Side-chain variants of a minibinder against immunity protein 21

The target is immunity protein 21 of a polymorphic toxin system, or possibly one domain of it: MTHTKQAWLDGTDSGWYVLCPEATAAGWTGEEADVFEGGYAAVHRVAGHGDLLVLGAEPLPVRWLAQERIFVRPVDLDLDDDLRPPVAEALRAGVWEDGPVAELTAGRYLLIDTVGGGAEAIELGEYLTVDLPPGRYRVQSLLITPDRPAPCYLERLVPLA

The starting design is a helical minibinder of 63 residues: SWRARLASLSPEELRRAGELREQLGDSPGFRRARAENPRDFRENREPIREAIYQVIFAELSAP

A model of the two together, with the target as the first chain:
């Protein structure tokens, strides 16, 4: 099955992914994550670099659905095509938890593993690219637990008007 | 598999598993081993994850 338009990351080595500007990712050492806290989605403000969106807690594969502006983290890597119906249902009928507001600056954002070097991740292609207009986004979270595919952690970015 | 077992957990059990995963992955020993052996970790991701989740599942089953 083809899913090459949105590459999957195979998970983190320790805990969290971070969504950050590309320049921030290039200088990432892993020590920045020492101050991160909280559950499945958090925003940490970094002056001059926009906000950092942190996704935890399980080291799950992750996919970015750009049209829907959703990060999907299923517990099973082999279910990405089977996950489209549950994501569609979540969009129609899910009860999303409101989370923090992330302010994104202009430019490319990368999603990388927080625990390693960002320059290494970039060199090895171990990142997702997120292209969004700059602005403020409400982060909304939903854990879906369908009986048949698998639990999926969903985090969507909803533009604020 | 560890994924299948993880998928069977309740939402509360999943949150507890995540806390344990962060504790195991944030230990000074784990961070040092990862920093000193990045290729070994990349080449052995699935066995390492399986070993970690066996510890997590044992903790979830403990009274």
């Amino acid at each position: 099955m083809t899913h090459t338009k949105q590459a999957w990351l195979d998970g983190t080595d320790s805990g969290w992914y971070v969504l950050c500007p590309e320049a921030t990712a290039a200088g990432w050492t892993g020590e920045e994550a020492d101050v991160f806290e909280g559950g499945y989605a958090a925003v940490h403000r970094v002056a001059g670099h926009g906000d950092l969106l942190v996704l935890g807690a399980e080291p799950l594969p992750v996919r970015w659905l750009a049209q829907e502006r959703i990060f999907v983290r299923p517990v099973d890597l082999d279910l990405d095509d089977d996950l489209r119906p549950p994501v569609a249902e979540a969009l129609r009928a899910g009860v999303w938890e409101d989370g923090p507001v992330a302010e994104l600056t202009a430019g490319r954002y990368l999603l990388i593993d927080t625990v390693g070097g960002g320059a290494e991740a970039i060199e090895l292609g171990e990142y997702l690219t997120v292209d969004l207009p700059p602005g403020r986004y409400r982060v909304q979270s939903l854990l879906i637990t369908p009986d048949r595919p698998a639990p999926c952690y969903l985090e969507r970015l909803v533009p604020l008007a | 598999s560890w994924r299948a077992r993880l998928a069977s957990l309740s939402p509360e059990e999943l949150r507890r598993a995540g806390e344990l995963r962060e504790q195991l992955g944030d230990s000074p020993g784990f961070r040092r081993a990862r920093a000193e052996n990045p290729r070994d970790f990349r080449e052995n991701r699935e066995p390492i994850r399986e070993a970690i989740y066996q510890v997590i599942f044992a903790e979830l089953s403990a009274p």

The site on the target consists mostly of loops, including the stretches from Asp10 to Trp16 and from Ala57 to Leu60. Helices contribute residues such as Glu31, Asp34 and Glu120, and strands supply Leu143 and Tyr153. All structures and binding outcomes described here are computed, and none has been measured. Each mutant is made from the best design so far, called the working design, and compared with it.

The first mutation, R34V, shortens a side chain in the binder's third helix. The starting design cannot be placed reliably on the target, so none of its residues has assignable contacts. The mutant ranks about the same and is not kept. Its placement is also uncertain.

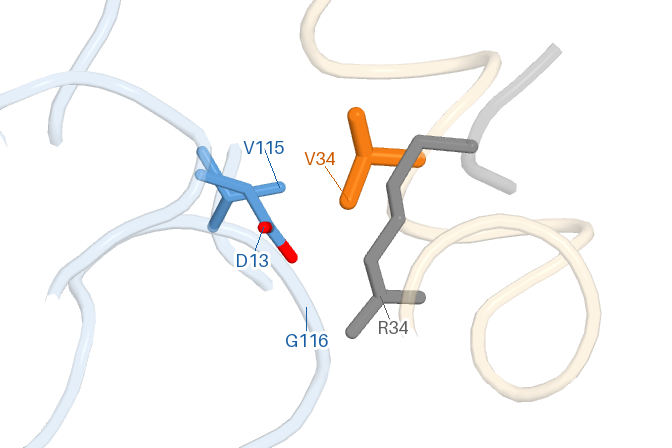
R34V, with the old side chain in gray, the new one in orange, and target residues Asp13, Val115 and Gly116 in blue. Each close-up shows one of several predicted models, with close polar atoms joined by dashes; the text counts only contacts that most of the models share.

W2F exchanges the binder's Trp2, in the first helix, for a smaller aromatic residue. This mutant ranks worse. There is no dependable interface from which to read a cause.

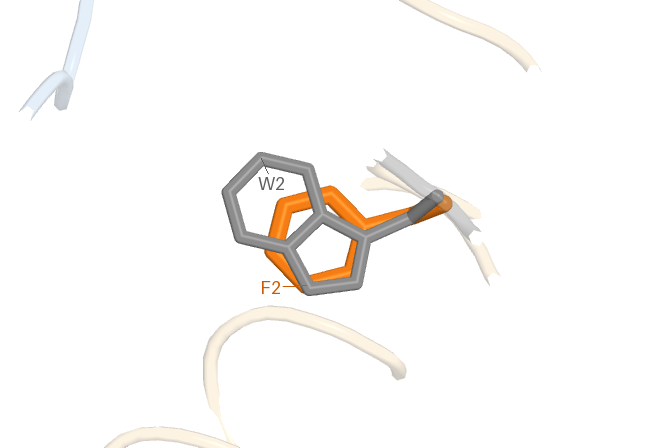
W2F, with no target residue near enough to be drawn.

In the binder's fourth helix, R42V replaces arginine with a short, branched hydrophobic residue. The result is a worse rank, with the complex still unsettled. Lost charge or valine's low helix propensity could contribute, but no contacts confirm either.

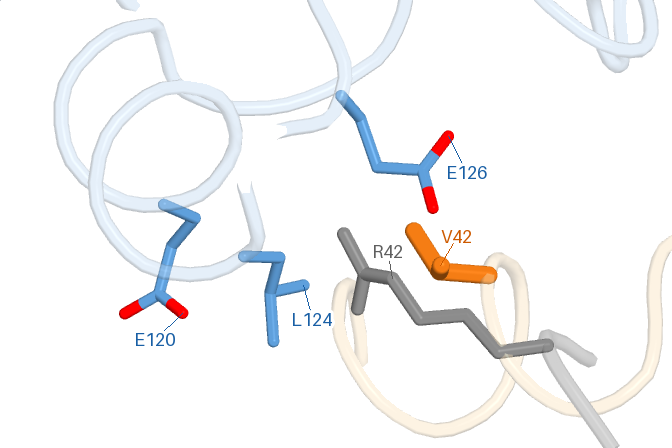
R42V with target residues Glu120, Leu124 and Glu126.

L14Q puts a polar amide in place of Leu14 in the binder's second helix. It ranks worse than the working design. The position may prefer a hydrophobic side chain, although the predicted geometry is too uncertain to show this.

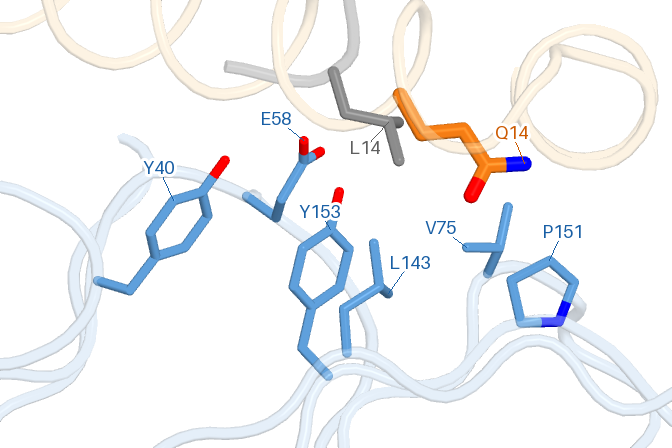
L14Q with target residues including Leu143, Pro151 and Tyr153.

L6F enlarges the binder's Leu6, in the first helix, to an aromatic residue. The mutant ranks worse, and without a credible docking arrangement the loss goes unexplained.

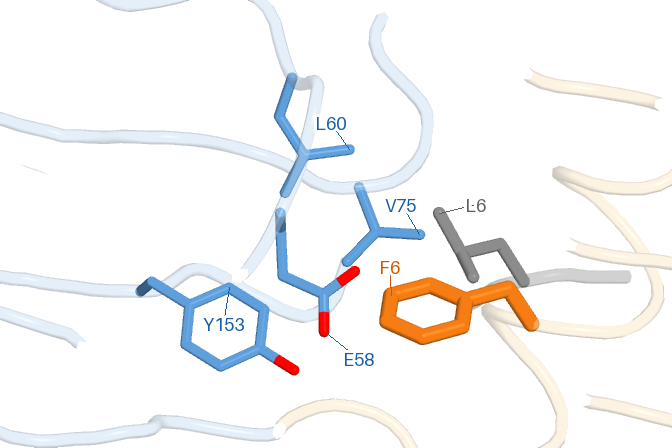
L6F with target residues Glu58, Leu60, Val75 and Tyr153.

R42N gives binder position 42 a short, neutral, polar side chain. It ranks worse and leaves the placement unresolved. Since both valine and asparagine fall short, arginine's charge, reach or helix propensity probably matters here.

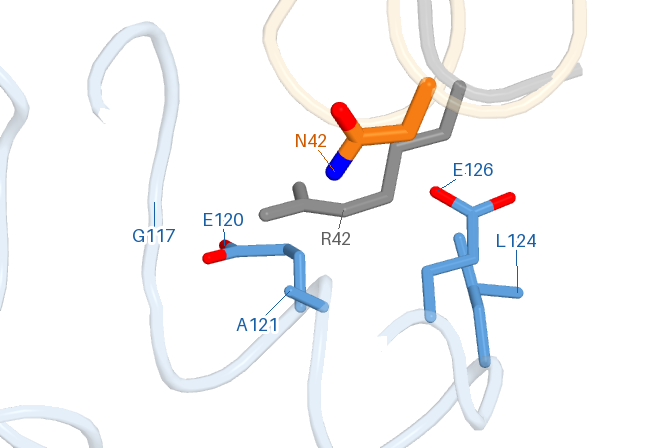
R42N, with the old binder laid onto the new pose, and target residues including Glu120, Leu124 and Glu126.

A35R replaces the methyl group of the binder's Ala35, in the third helix, with a long cationic side chain. The mutant ranks far better and becomes the working design. The binder now has a well-defined predicted position, in which Arg35 lies against the target's Gly30 and Glu31 and forms a salt bridge with its Asp34. Arginine likely anchors the helix by reaching an acidic patch to which alanine offers no complementary charge.

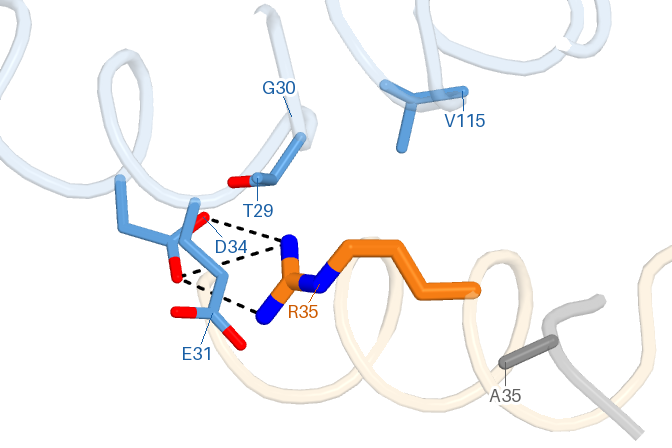
A35R with target residues including Gly30, Glu31 and Asp34.

R21F alters the binder's second helix, where Arg21 donates a hydrogen bond to the backbone of target Ser14 and rests on target Glu58 and Pro59. It ranks better, so the working design now carries both A35R and R21F. Phe21 gives up the hydrogen bond but touches the target's Ser14, Gly15, Glu58 and Pro59. A flat ring plausibly suits this surface of loop backbone and proline. Adjustments elsewhere may also count: binder Leu14 and Asp26 gain hydrogen bonds to target Tyr153 and Trp16, respectively, while binder Gly18 loses its bond to target Glu58.

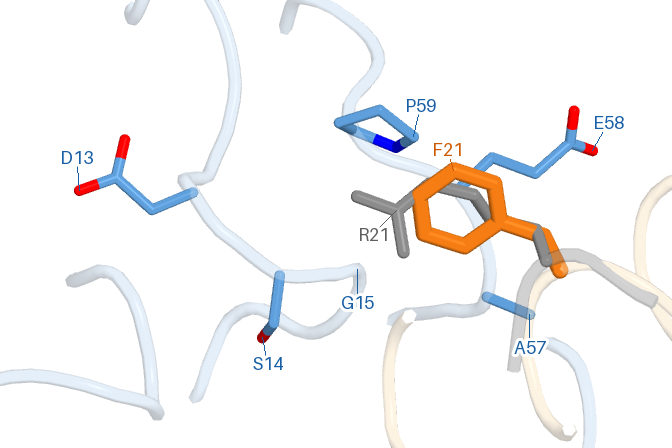
R21F with target residues including Ser14, Gly15, Glu58 and Pro59.

L14R introduces a charge where the binder's Leu14 sits against target Leu143 and Pro151, its backbone hydrogen-bonded to target Tyr153. The mutant ranks worse. Arg14 touches the same residues without that bond, and binder Glu22 and Asp26 lose hydrogen bonds to the target backbone, although the fourth helix gains polar contacts. Taken with L14Q, this suggests that the nonpolar patch wants a nonpolar partner.

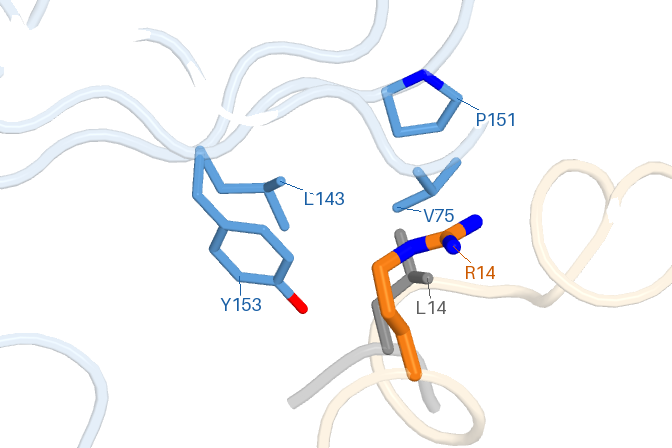
L14R with target residues Val75, Leu143, Pro151 and Tyr153.

R31I changes the binder's third helix. Arg31 forms a salt bridge with target Asp34, hydrogen-bonds to the target's Ser14, Thr114 and Gly30 backbone, and lies along its Ala33 and Val115. With isoleucine the design ranks worse. The new side chain only grazes Asp34, and binder Asp26 loses its bond to the backbone of target Trp16. Isoleucine seems too short for the space and has no polar group to sustain the network.

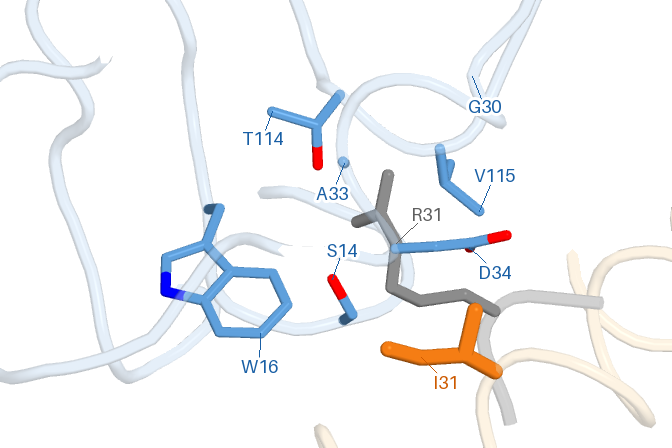
R31I with target residues including Ser14, Asp34 and Thr114.

F21L substitutes an aliphatic side chain for the binder's Phe21, which spans the target's Ser14, Gly15, Glu58 and Pro59. This mutant ranks far worse. Leu21 contacts target Ala57, Glu58 and Pro59 but no longer meets Ser14 or Gly15. Hydrophobicity alone appears insufficient: arginine and phenylalanine both reach across the two loops, and the ring probably covers them best.

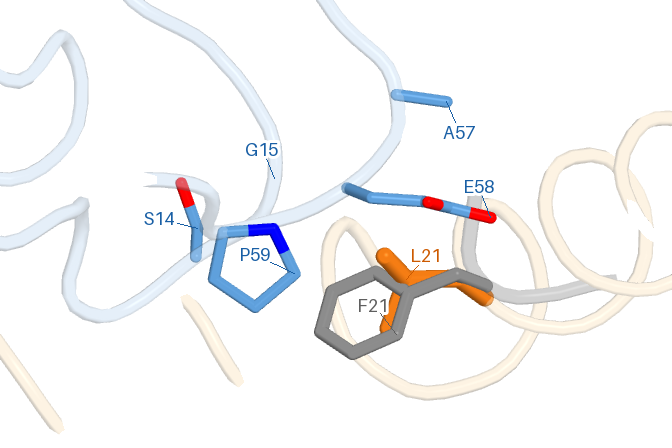
F21L with target residues Ser14, Gly15, Ala57, Glu58 and Pro59.

L6F is next made in the current working design, where binder Leu6 touches target Val75. It ranks worse, as it does in the starting background. Phe6 keeps Val75 and adds target Glu58 and Leu60, but binder Arg3 leaves target Asp76, and binder Glu22 loses its hydrogen bond to the backbone of target Gly38. The larger ring may nudge the binder out of its preferred seat, so broader local contact need not mean a better fit.

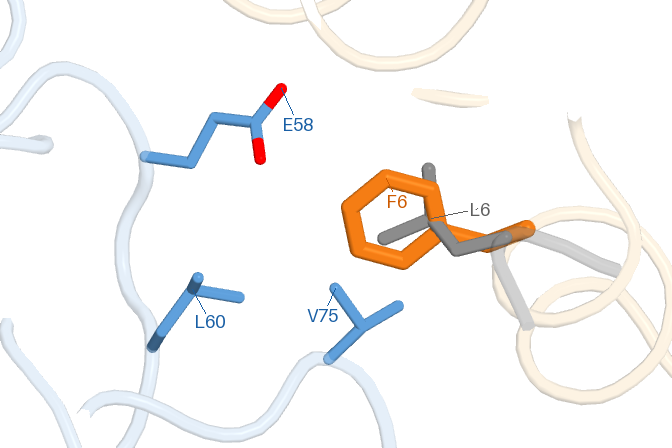
L6F with target residues Glu58, Leu60 and Val75.

R35W places an indole at binder position 35, where arginine pairs with target Asp34 and leans on target Gly30, Glu31 and Val115. The rank is far worse, and the binder can no longer be positioned with confidence. Neither small alanine nor bulky tryptophan gives a settled complex, which points to arginine's charge and flexible reach as the likely requirement.

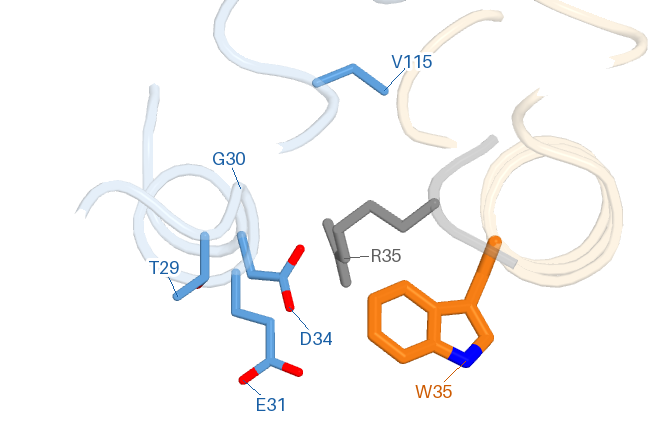
R35W with target residues including Gly30, Glu31, Asp34 and Val115.

R49S shortens Arg49 in the binder's fourth helix, a residue that hydrogen-bonds to the backbone of target Thr12 and contacts target Pro59. The mutant ranks worse. Ser49 merely brushes Pro59, and binder Phe21 and Asp26 lose contacts around target Gly15, even as binder Arg34 gains some with the same loop. Serine is presumably too short to bond with Thr12.

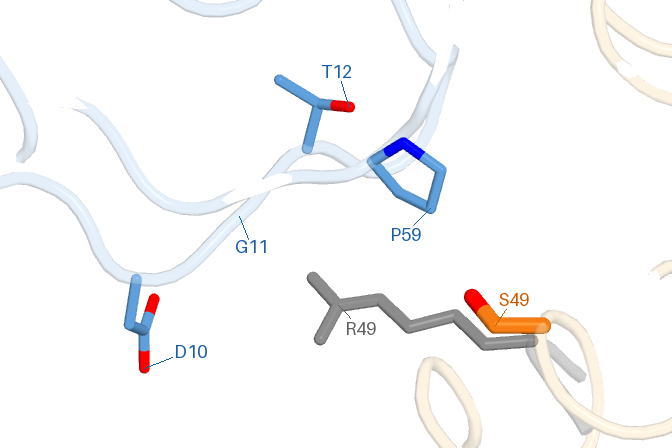
R49S with target residues Asp10, Gly11, Thr12 and Pro59.

E19D removes a methylene group from the binder's Glu19, in the second helix, which has only glancing contact with target Tyr40. The rank is essentially unchanged, and the working design stays as it is. Asp19 is just as marginal to the interface, which probably explains why this conservative exchange is tolerated.

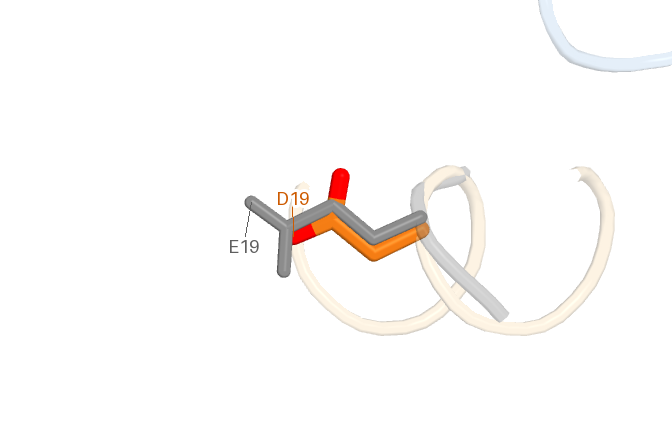
E19D, with no target residue close enough to be shown.

R31F sets an aromatic ring in place of the binder's Arg31, the polar partner of target Ser14, Gly30, Asp34 and Thr114. It ranks far worse. Phe31 fits against the target's Ser14, Trp16, Ala33 and Val115, but the salt bridge and hydrogen bonds are gone, and the binder's second helix loses contacts too. As with isoleucine, nonpolar contact apparently cannot replace the guanidinium group.

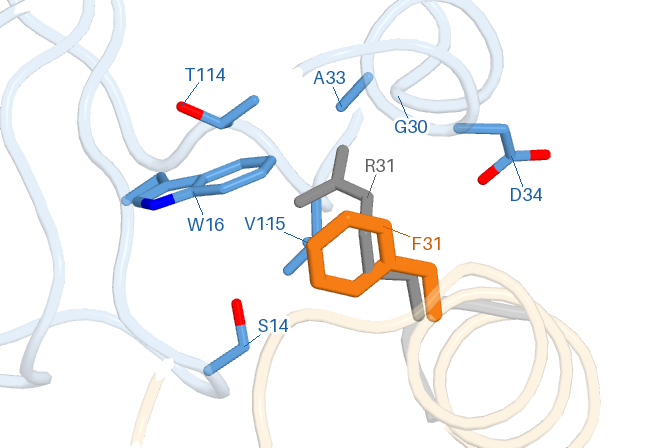
R31F with target residues including Ser14, Trp16, Ala33, Asp34 and Val115.

The best design of the series carries A35R and R21F, ranks far better than the start and has a confidently predicted interface. Its sequence is: SWRARLASLSPEELRRAGELFEQLGDSPGFRRARRENPRDFRENREPIREAIYQVIFAELSAP

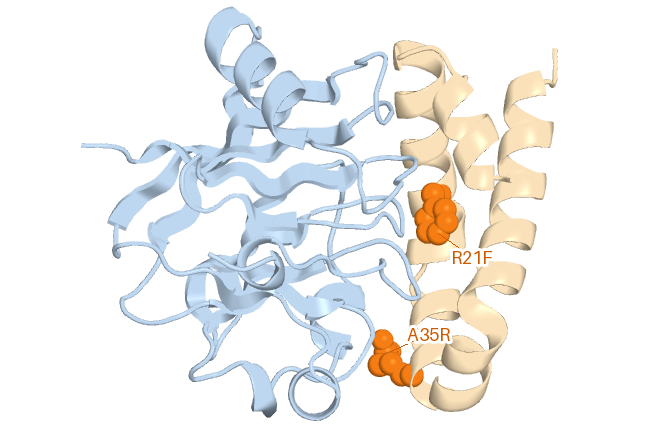
The whole final complex, with the target in pale blue, the binder in pale orange, and the binder's Phe21 and Arg35 side chains as orange spheres.

The predictions favor a binder that meets this target's acidic residues and exposed loop backbone with long cationic side chains. Arginines at binder positions 31 and 35 are central, both pairing with target Asp34. Arginine is also preferred at position 49, which reaches the backbone of target Thr12, and at position 42, which pairs with target Glu120 and Glu126 in the final model. Along the second helix, the predictions favor an aromatic ring at position 21 to bridge the target's Ser14 and Pro59 loops, and leucine at position 14 against target Leu143 and Pro151. Binder Glu22 and Asp26 add modelled hydrogen bonds to the target backbone, though no mutant tests them directly. The changes to avoid in the binder are hydrophobic replacements at 31 and 35, short neutral residues at 42 and 49, polar or charged residues at 14, leucine at 21, and the extra bulk of phenylalanine at 6.